A nanobody against an MpsC domain protein from Candidatus Arthromitus

The surface this nanobody covers is made of helices, a loop running between them and a short stretch of strand, with nonpolar side chains set among polar and charged ones. It belongs to the Na+-translocating membrane potential-generating system MpsC domain-containing protein of an unclassified Candidatus Arthromitus.

Target sequence: MKHARQRNTRIAEELILLAYRYGAKDINLNIKNRESTTIIIIEASEINIEKSKLELINKLLNVPRCSEMEEYYWNLTGESDVDCELSLIGVMTDYVKVNLKNNILKIELYRNK

Starting nanobody: QVQLVESGGGLVQAGGSLRLSCAASGSILINSIYGWYRQAPGKERELVAAIAVLGSIGYYADSVKGRFTISRDNAKNTVYLQMNSLKPEDTAVYYCAAQRKNKKGKYWGQGTQVTVSS

In silico complex, binder last:
Amino acid sequence: MKHARQRNTRIAEELILLAYRYGAKDINLNIKNRESTTIIIIEASEINIEKSKLELINKLLNVPRCSEMEEYYWNLTGESDVDCELSLIGVMTDYVKVNLKNNILKIELYRNK
Amino acid sequence: QVQLVESGGGLVQAGGSLRLSCAASGSILINSIYGWYRQAPGKERELVAAIAVLGSIGYYADSVKGRFTISRDNAKNTVYLQMNSLKPEDTAVYYCAAQRKNKKGKYWGQGTQVTVSS
């Protein structure tokens, strides 16, 4: 995959910014490189987020992976206002889990190689 | 099971316009990407436009950029392809497809013929 490490890093950055937007106190980020997939996990404490906003975040992250969109938007870096859009993370990832429990937000993203 | 039904194809003169519709049966596929593909005789099926239902992001093949516009009406579970400035090279069977996260394959419609005469 072209620019896999750069794309994983950009995804991680967007997750951190998302966590800060909703008040995160502590952030743990874990990037696990496996033979067939990369797993990106963020856990953020003391998240203050309305249920409707969390549902929207989950829906946007669940936009399916689309290689044509991924390549298109990667080549438009610096030309569009699509940075920080959660749907872009969706088109770059195969599977996502979003969970909020005891004000701890956990997001797991899977990018198959 | 989701079914996709295309409509709006037909015969049009070069320079003309046509609007294709893709209606999805059942529940809205709110987390889906809808794509319009086309296949001319003897050619591979190619993606010409796609839209994520959420997030307002889309894709256009270079051959149709500036001429085709994809849009959606979530209330009607329908995705549209507005085709302007049509060329004979746009002649193909146009297929609507929908894709969901964590699912292999796409849901395909049966296709609608677009024929552009010179």

Residues are numbered sequentially along each chain, not by an antibody scheme. The binder's CDR1 lies near target Asn62 to Pro64, CDR2 covers helical residues including Met69, Tyr73 and Ser87, and CDR3 reaches from Pro64 to the strand at Tyr95. Every structure and effect on binding here is a computed prediction, not a measurement. Each round changes the parent, the best design so far, and is judged against it.

Round 1. With Ile33Arg+Tyr59Phe, predicted binding weakens sharply. In the parent, Ile33 rests against target Val63, Pro64 and Met69, and Tyr59 against target Glu68, Met69 and Tyr72. The variant cannot be placed reliably. A long, charged arginine may suit the nonpolar patch poorly, but the two changes are not separated, and both are dropped.

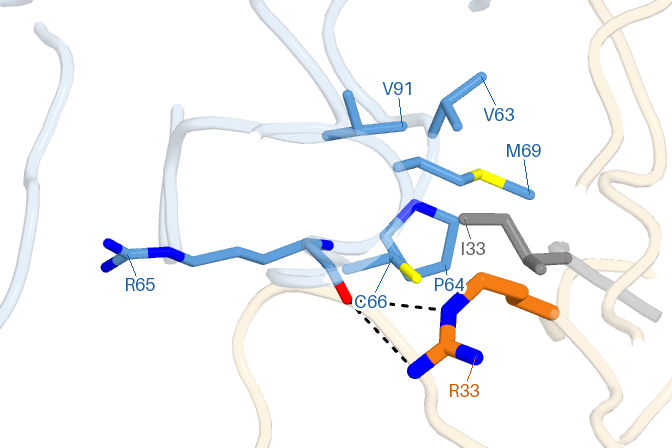
Ile33Arg near target Val63, Pro64 and Met69, with the old side chain gray, the new one orange and target residues blue. Dashes in these pictures mark polar contacts in a single prediction; a bond that most other predictions lack is treated as absent in the text.

Round 2. Predicted consequence of Arg100Ser: preserved binding. Arginine and serine alike only graze target Pro64, so neither length nor charge seems to matter much at this CDR3 position. The parent stays.

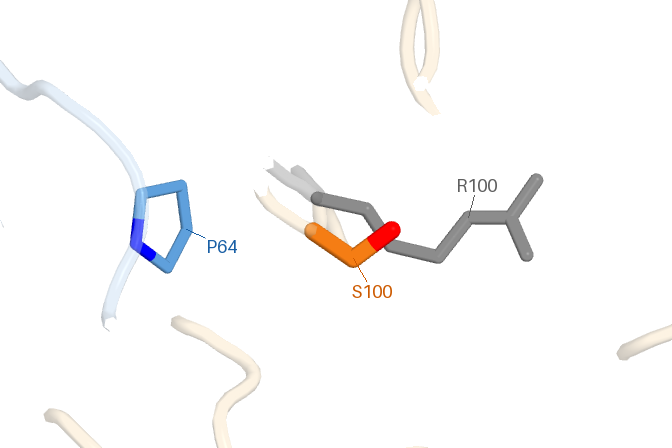
Arg100Ser beside target Pro64.

Round 3. The Ile57Val+Arg100Lys change is neutral for predicted binding. The shorter valine keeps target Met69, Tyr73 and Ser87 but gives up Leu88, while lysine skims target Pro64 as arginine does. Binder Tyr59 also loses target Tyr72. These losses appear tolerable, but the pair is not adopted.

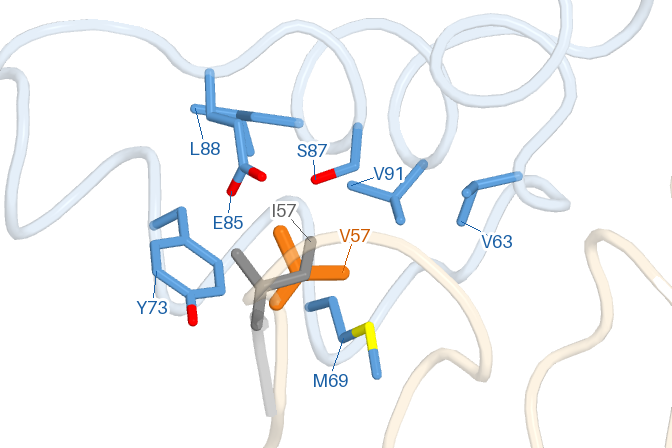
Ile57Val among target Met69, Tyr73, Ser87 and Leu88.

Round 4. With Ile33Tyr, modelled binding weakens. Isoleucine's fit against target Val63, Pro64 and Met69 gives way to an uncertain placement of the binder. The aromatic ring is plausibly too bulky for this spot, and Ile33 remains.

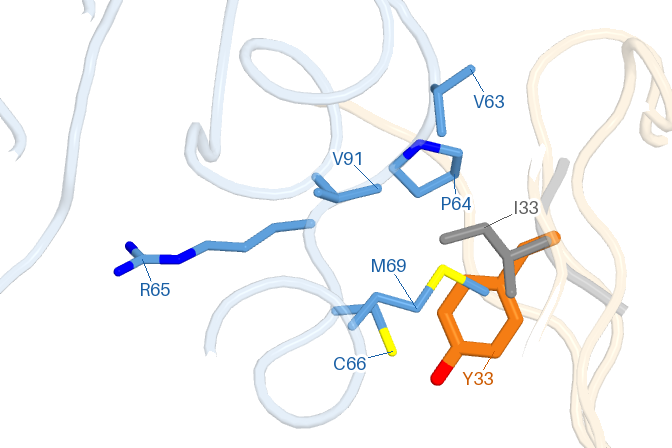
Ile33Tyr with target Val63, Pro64 and Met69.

Round 5. Expected consequence of Arg100Phe: preserved binding. The ring, like arginine, only brushes target Pro64. Elsewhere, binder Ile30 gains target Lys59 and binder Leu54 gains target Leu60, while binder Lys101 loses target Val96. Position 100 again looks peripheral, and the parent stands.

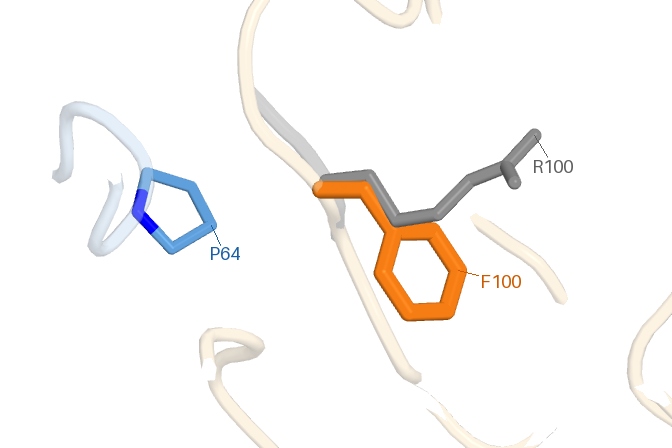
Arg100Phe beside target Pro64.

Round 6. The Lys101Met change badly hurts predicted binding. In the parent, this CDR3 lysine lies among target Asn62, Pro64 and Asp94 to Val96, hydrogen bonding to the Thr93 side chain and the backbone of Val63, Gly90 and Thr93. Methionine yields no dependable pose, probably because it has similar reach but no ammonium group to donate those bonds. Lysine is retained.

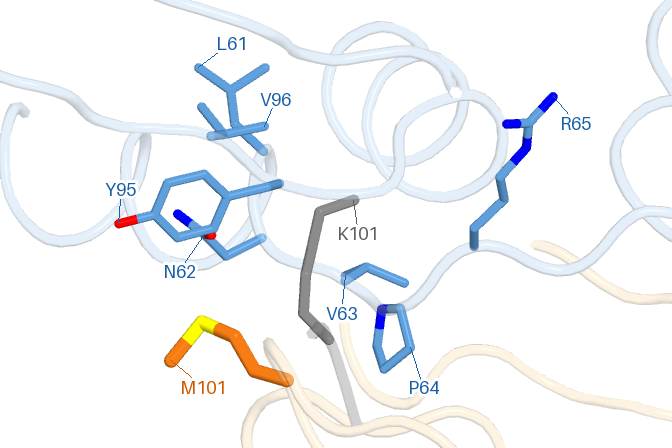
Lys101Met among target Asn62, Val63, Pro64 and Tyr95.

Round 7. With Gly55Ser, predicted binding improves. Glycine hardly meets target Leu60 and Ser87, whereas serine hydrogen bonds to Ser87, a likely source of the gain. Its CDR2 neighbors adjust: Leu54 adds target Leu56 and Leu60, and Ile57 trades target Met69 and Ser87 for Cys84. This variant becomes the parent.

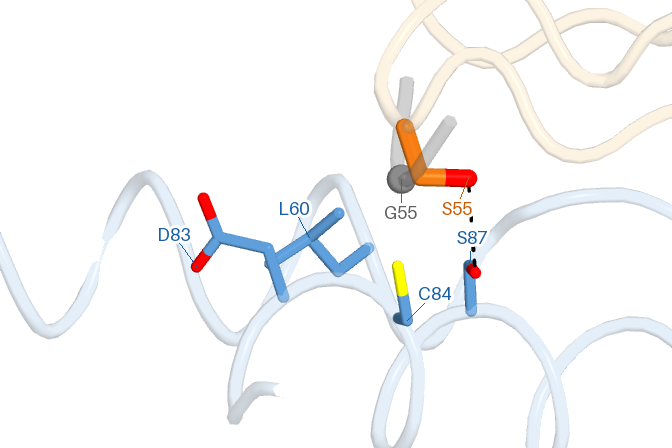
Gly55Ser near target Leu60, Cys84 and Ser87.

Round 8. Computed consequence of Ser55Ala: weakened binding. The hydrogen bond to target Ser87 disappears, leaving faint contact with that residue and Leu60. Because alanine is serine without its hydroxyl, the result suggests that the hydroxyl matters. Ser55 stays.

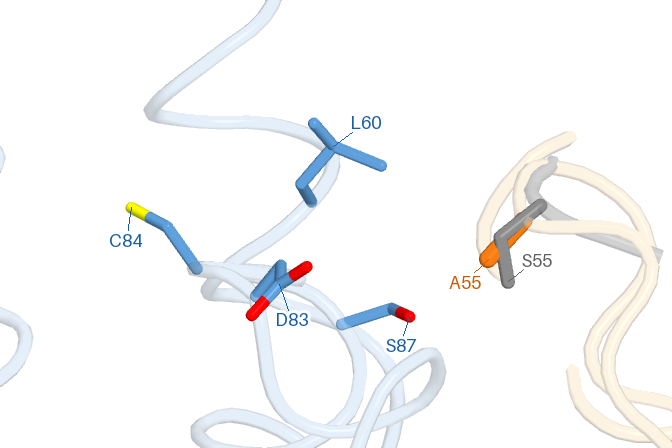
Ser55Ala near target Leu60 and Ser87.

Round 9. The Ser32Ala+Gly58Thr change helps predicted binding. Binder residue 32 grazes target Pro64 before and after, and residue 58 keeps its backbone hydrogen bond to target Tyr73. The contacts do not explain the gain, and neither change can be credited alone. Both are carried forward.

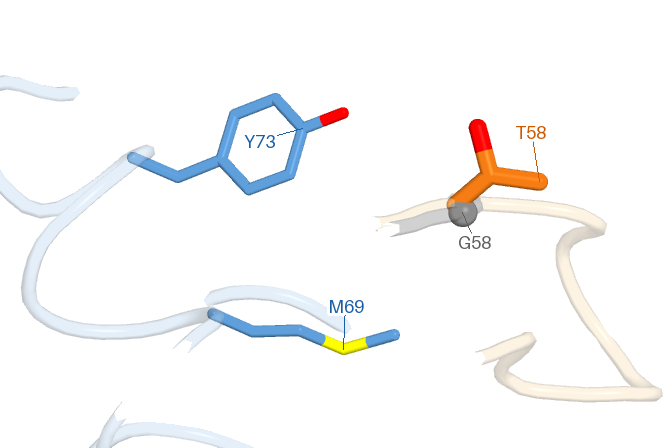
Gly58Thr beside target Met69 and Tyr73.

Round 10. With Gln99Ile, modelled binding holds steady. Either side chain leans on target Pro64, suggesting that contact with the proline ring needs no amide. Binder Tyr59 gains target Tyr72, while binder Ile33 and Lys101 lose side-on contact with target Cys66 and Val63, respectively. Gln99 remains.

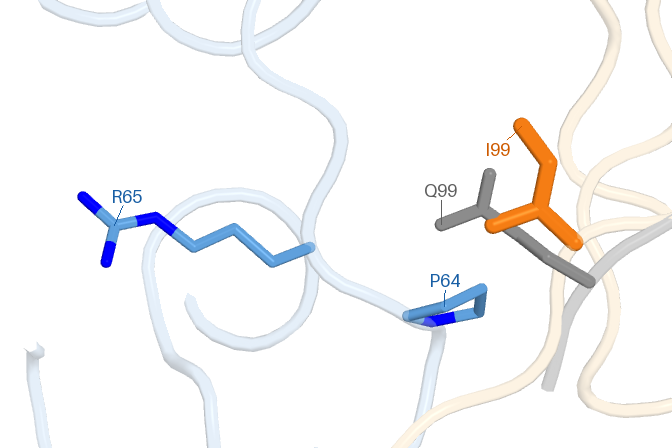
Gln99Ile beside target Pro64 and Arg65.

Round 11. Predicted consequence of Ile33Val+Asn102Asp: preserved binding. Where isoleucine meets target Val63, Pro64 and Cys66, valine holds only Pro64. Residue 102 exchanges its contact with target Tyr95 for a glancing one with Asp94, and binder Lys101 eases away from target Val63. The thinner packing seems acceptable in this combination, but the parent is kept.

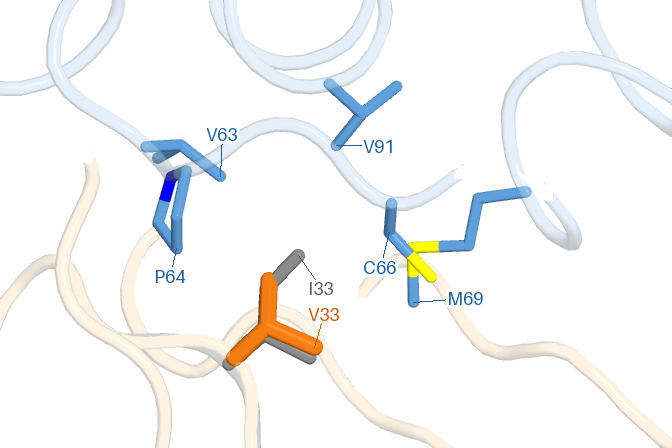
Ile33Val with target Val63, Pro64 and Cys66.

Round 12. The Ile33Gln+Gln99Gly change greatly hurts computed binding. Glutamine keeps target Pro64 and Cys66 but loses Val63, and glycine surrenders most of residue 99's contact with Pro64. New hydrogen bonds from binder Lys101 and Asn102 to the target backbone do not compensate. A polar amide on a nonpolar patch, a looser CDR3 or both may be responsible. Neither change is kept.

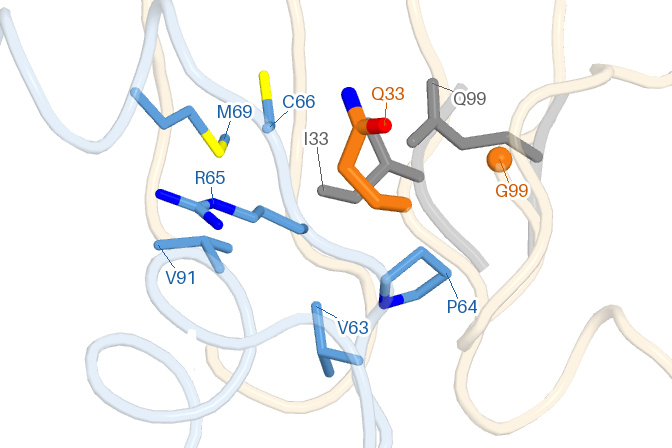
Ile33Gln+Gln99Gly around target Val63, Pro64, Arg65 and Cys66.

Round 13. With Ala52Phe, predicted binding weakens sharply. Alanine just reaches target Val63 and Met69, whereas the phenylalanine variant has no trustworthy pose. The space here is probably too small for a rigid ring. The parent stands.

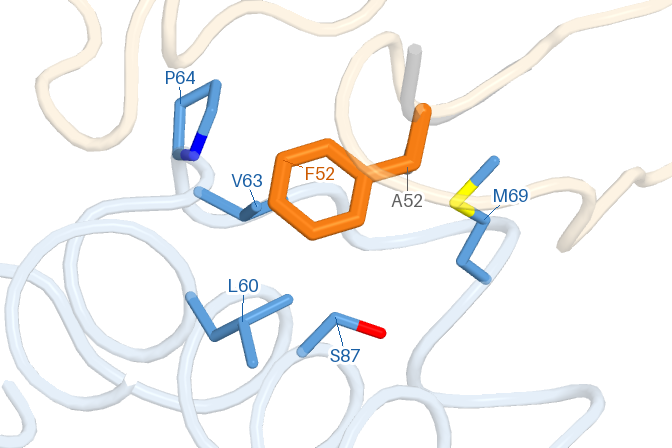
Ala52Phe, laid onto the parent's pose, near target Val63, Met69 and Ser87.

Round 14. Expected consequence of Ser55Pro: greatly weakened binding. Proline loses the hydrogen bond to target Ser87 and makes no lasting contact of its own, although binder Ile57 regains target Met69. Besides lacking the hydroxyl, proline may strain the CDR2 backbone. Serine is retained.

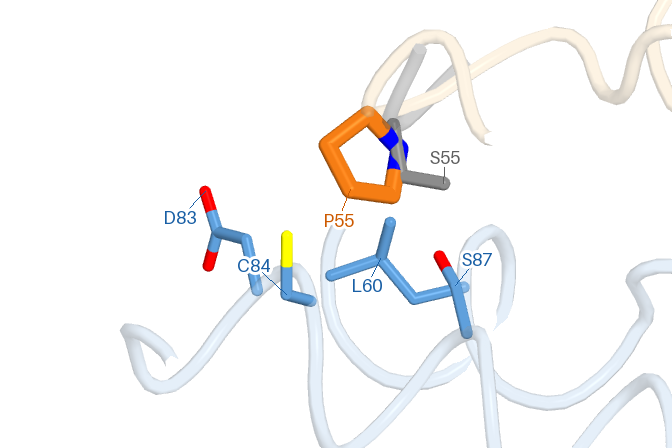
Ser55Pro near target Leu60, Cys84 and Ser87.

Round 15. The Ile30Asp change helps predicted binding. Isoleucine has no consistent partner in the parent, while aspartate lies against target Lys59 and forms a salt bridge with it. Complementary charge apparently recruits an idle CDR1 position to the interface. Asp30 joins the parent.

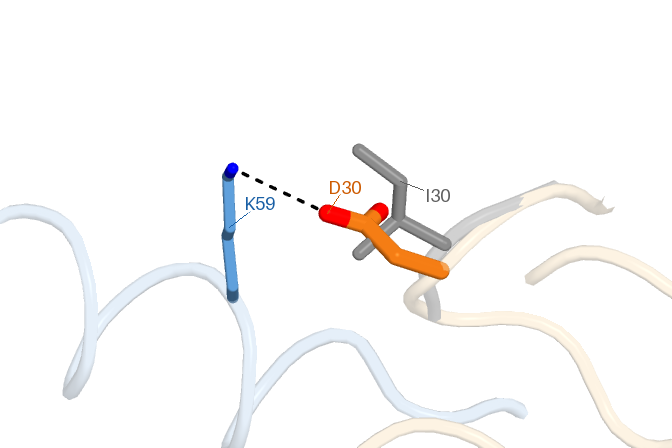
Ile30Asp beside target Lys59.

Round 16. With Lys101Ser, modelled binding weakens severely. Serine only skims target Asn62 and Pro64, losing the strand contacts and the hydrogen bonds to Val63, Gly90 and Thr93. A new bond from binder Asn31 to the backbone of target Lys59 does not make up the loss. Taken with methionine, this suggests that the site needs both reach and a donor at the tip. Lys101 stays.

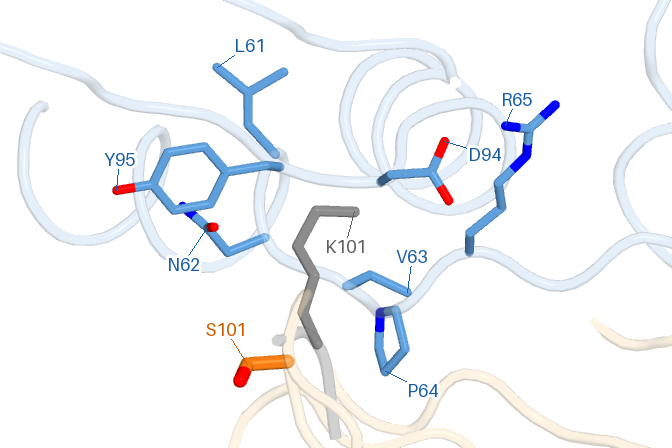
Lys101Ser among target Asn62, Pro64, Asp94 and Tyr95.

Round 17. Predicted consequence of Ala52Ile+Leu54Ile: strengthened binding. Ile52 turns alanine's marginal contacts into close packing with target Val63, Met69, Ser87 and Val91. Ile54 keeps target Lys59 and Leu60 but releases Leu56, and binder Ile33 loses target Cys66. Ile52 may fill a space that cannot take phenylalanine, though its effect is not isolated. Both changes are adopted.

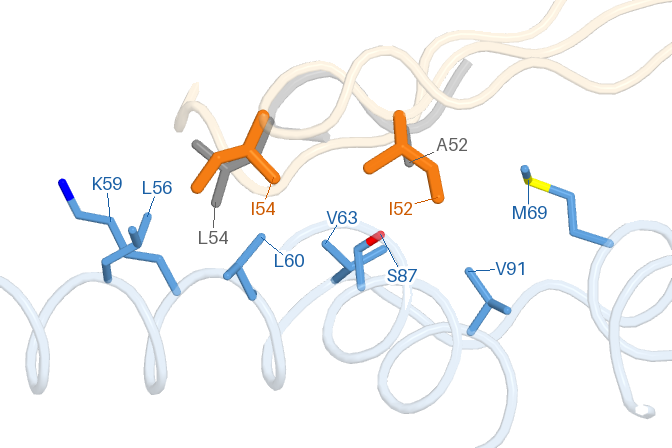
Ala52Ile+Leu54Ile among target Lys59, Leu60, Val63, Met69, Ser87 and Val91.

The best design overall is that of round 17, carrying Ile30Asp+Ser32Ala+Ala52Ile+Leu54Ile+Gly55Ser+Gly58Thr. It is predicted to bind far better than the starting nanobody, and its interface is modelled with confidence.

Final nanobody: QVQLVESGGGLVQAGGSLRLSCAASGSILDNAIYGWYRQAPGKERELVAAIIVISSITYYADSVKGRFTISRDNAKNTVYLQMNSLKPEDTAVYYCAAQRKNKKGKYWGQGTQVTVSS

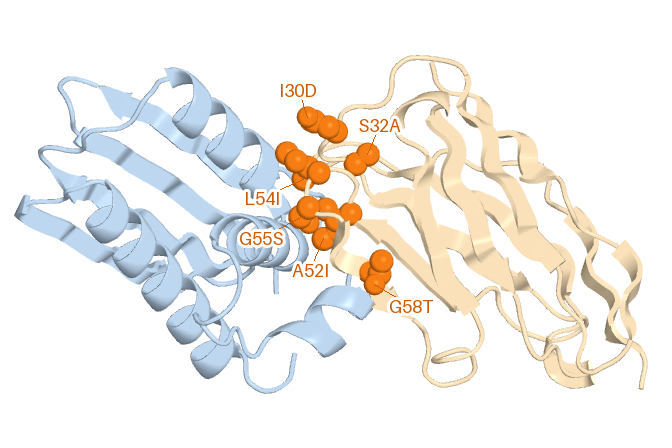
The final complex, with the target pale blue, the binder pale orange and the side chains that differ from the start as orange spheres.

Against this target, the predictions favor a lysine at binder position 101, long enough to hydrogen bond with target Val63, Gly90 and Thr93. They also favor serine at binder position 55, facing target Ser87, and an acidic side chain at 30, facing target Lys59. The nonpolar patch around target Val63, Pro64 and Met69 appears to suit medium aliphatic side chains: isoleucine or valine at binder position 33, and isoleucine at 52, tested only together with Ile54. Binder Ala32 and Thr58 are likewise favored as a pair. Position 100 accepts varied chemistry, and 99 takes glutamine or isoleucine.

The predictions argue against replacing binder Lys101, removing the hydroxyl at 55, or placing aromatic rings at 33 or 52. Arginine or glutamine at 33 and glycine at 99 are also suspect, though that evidence comes only from paired changes.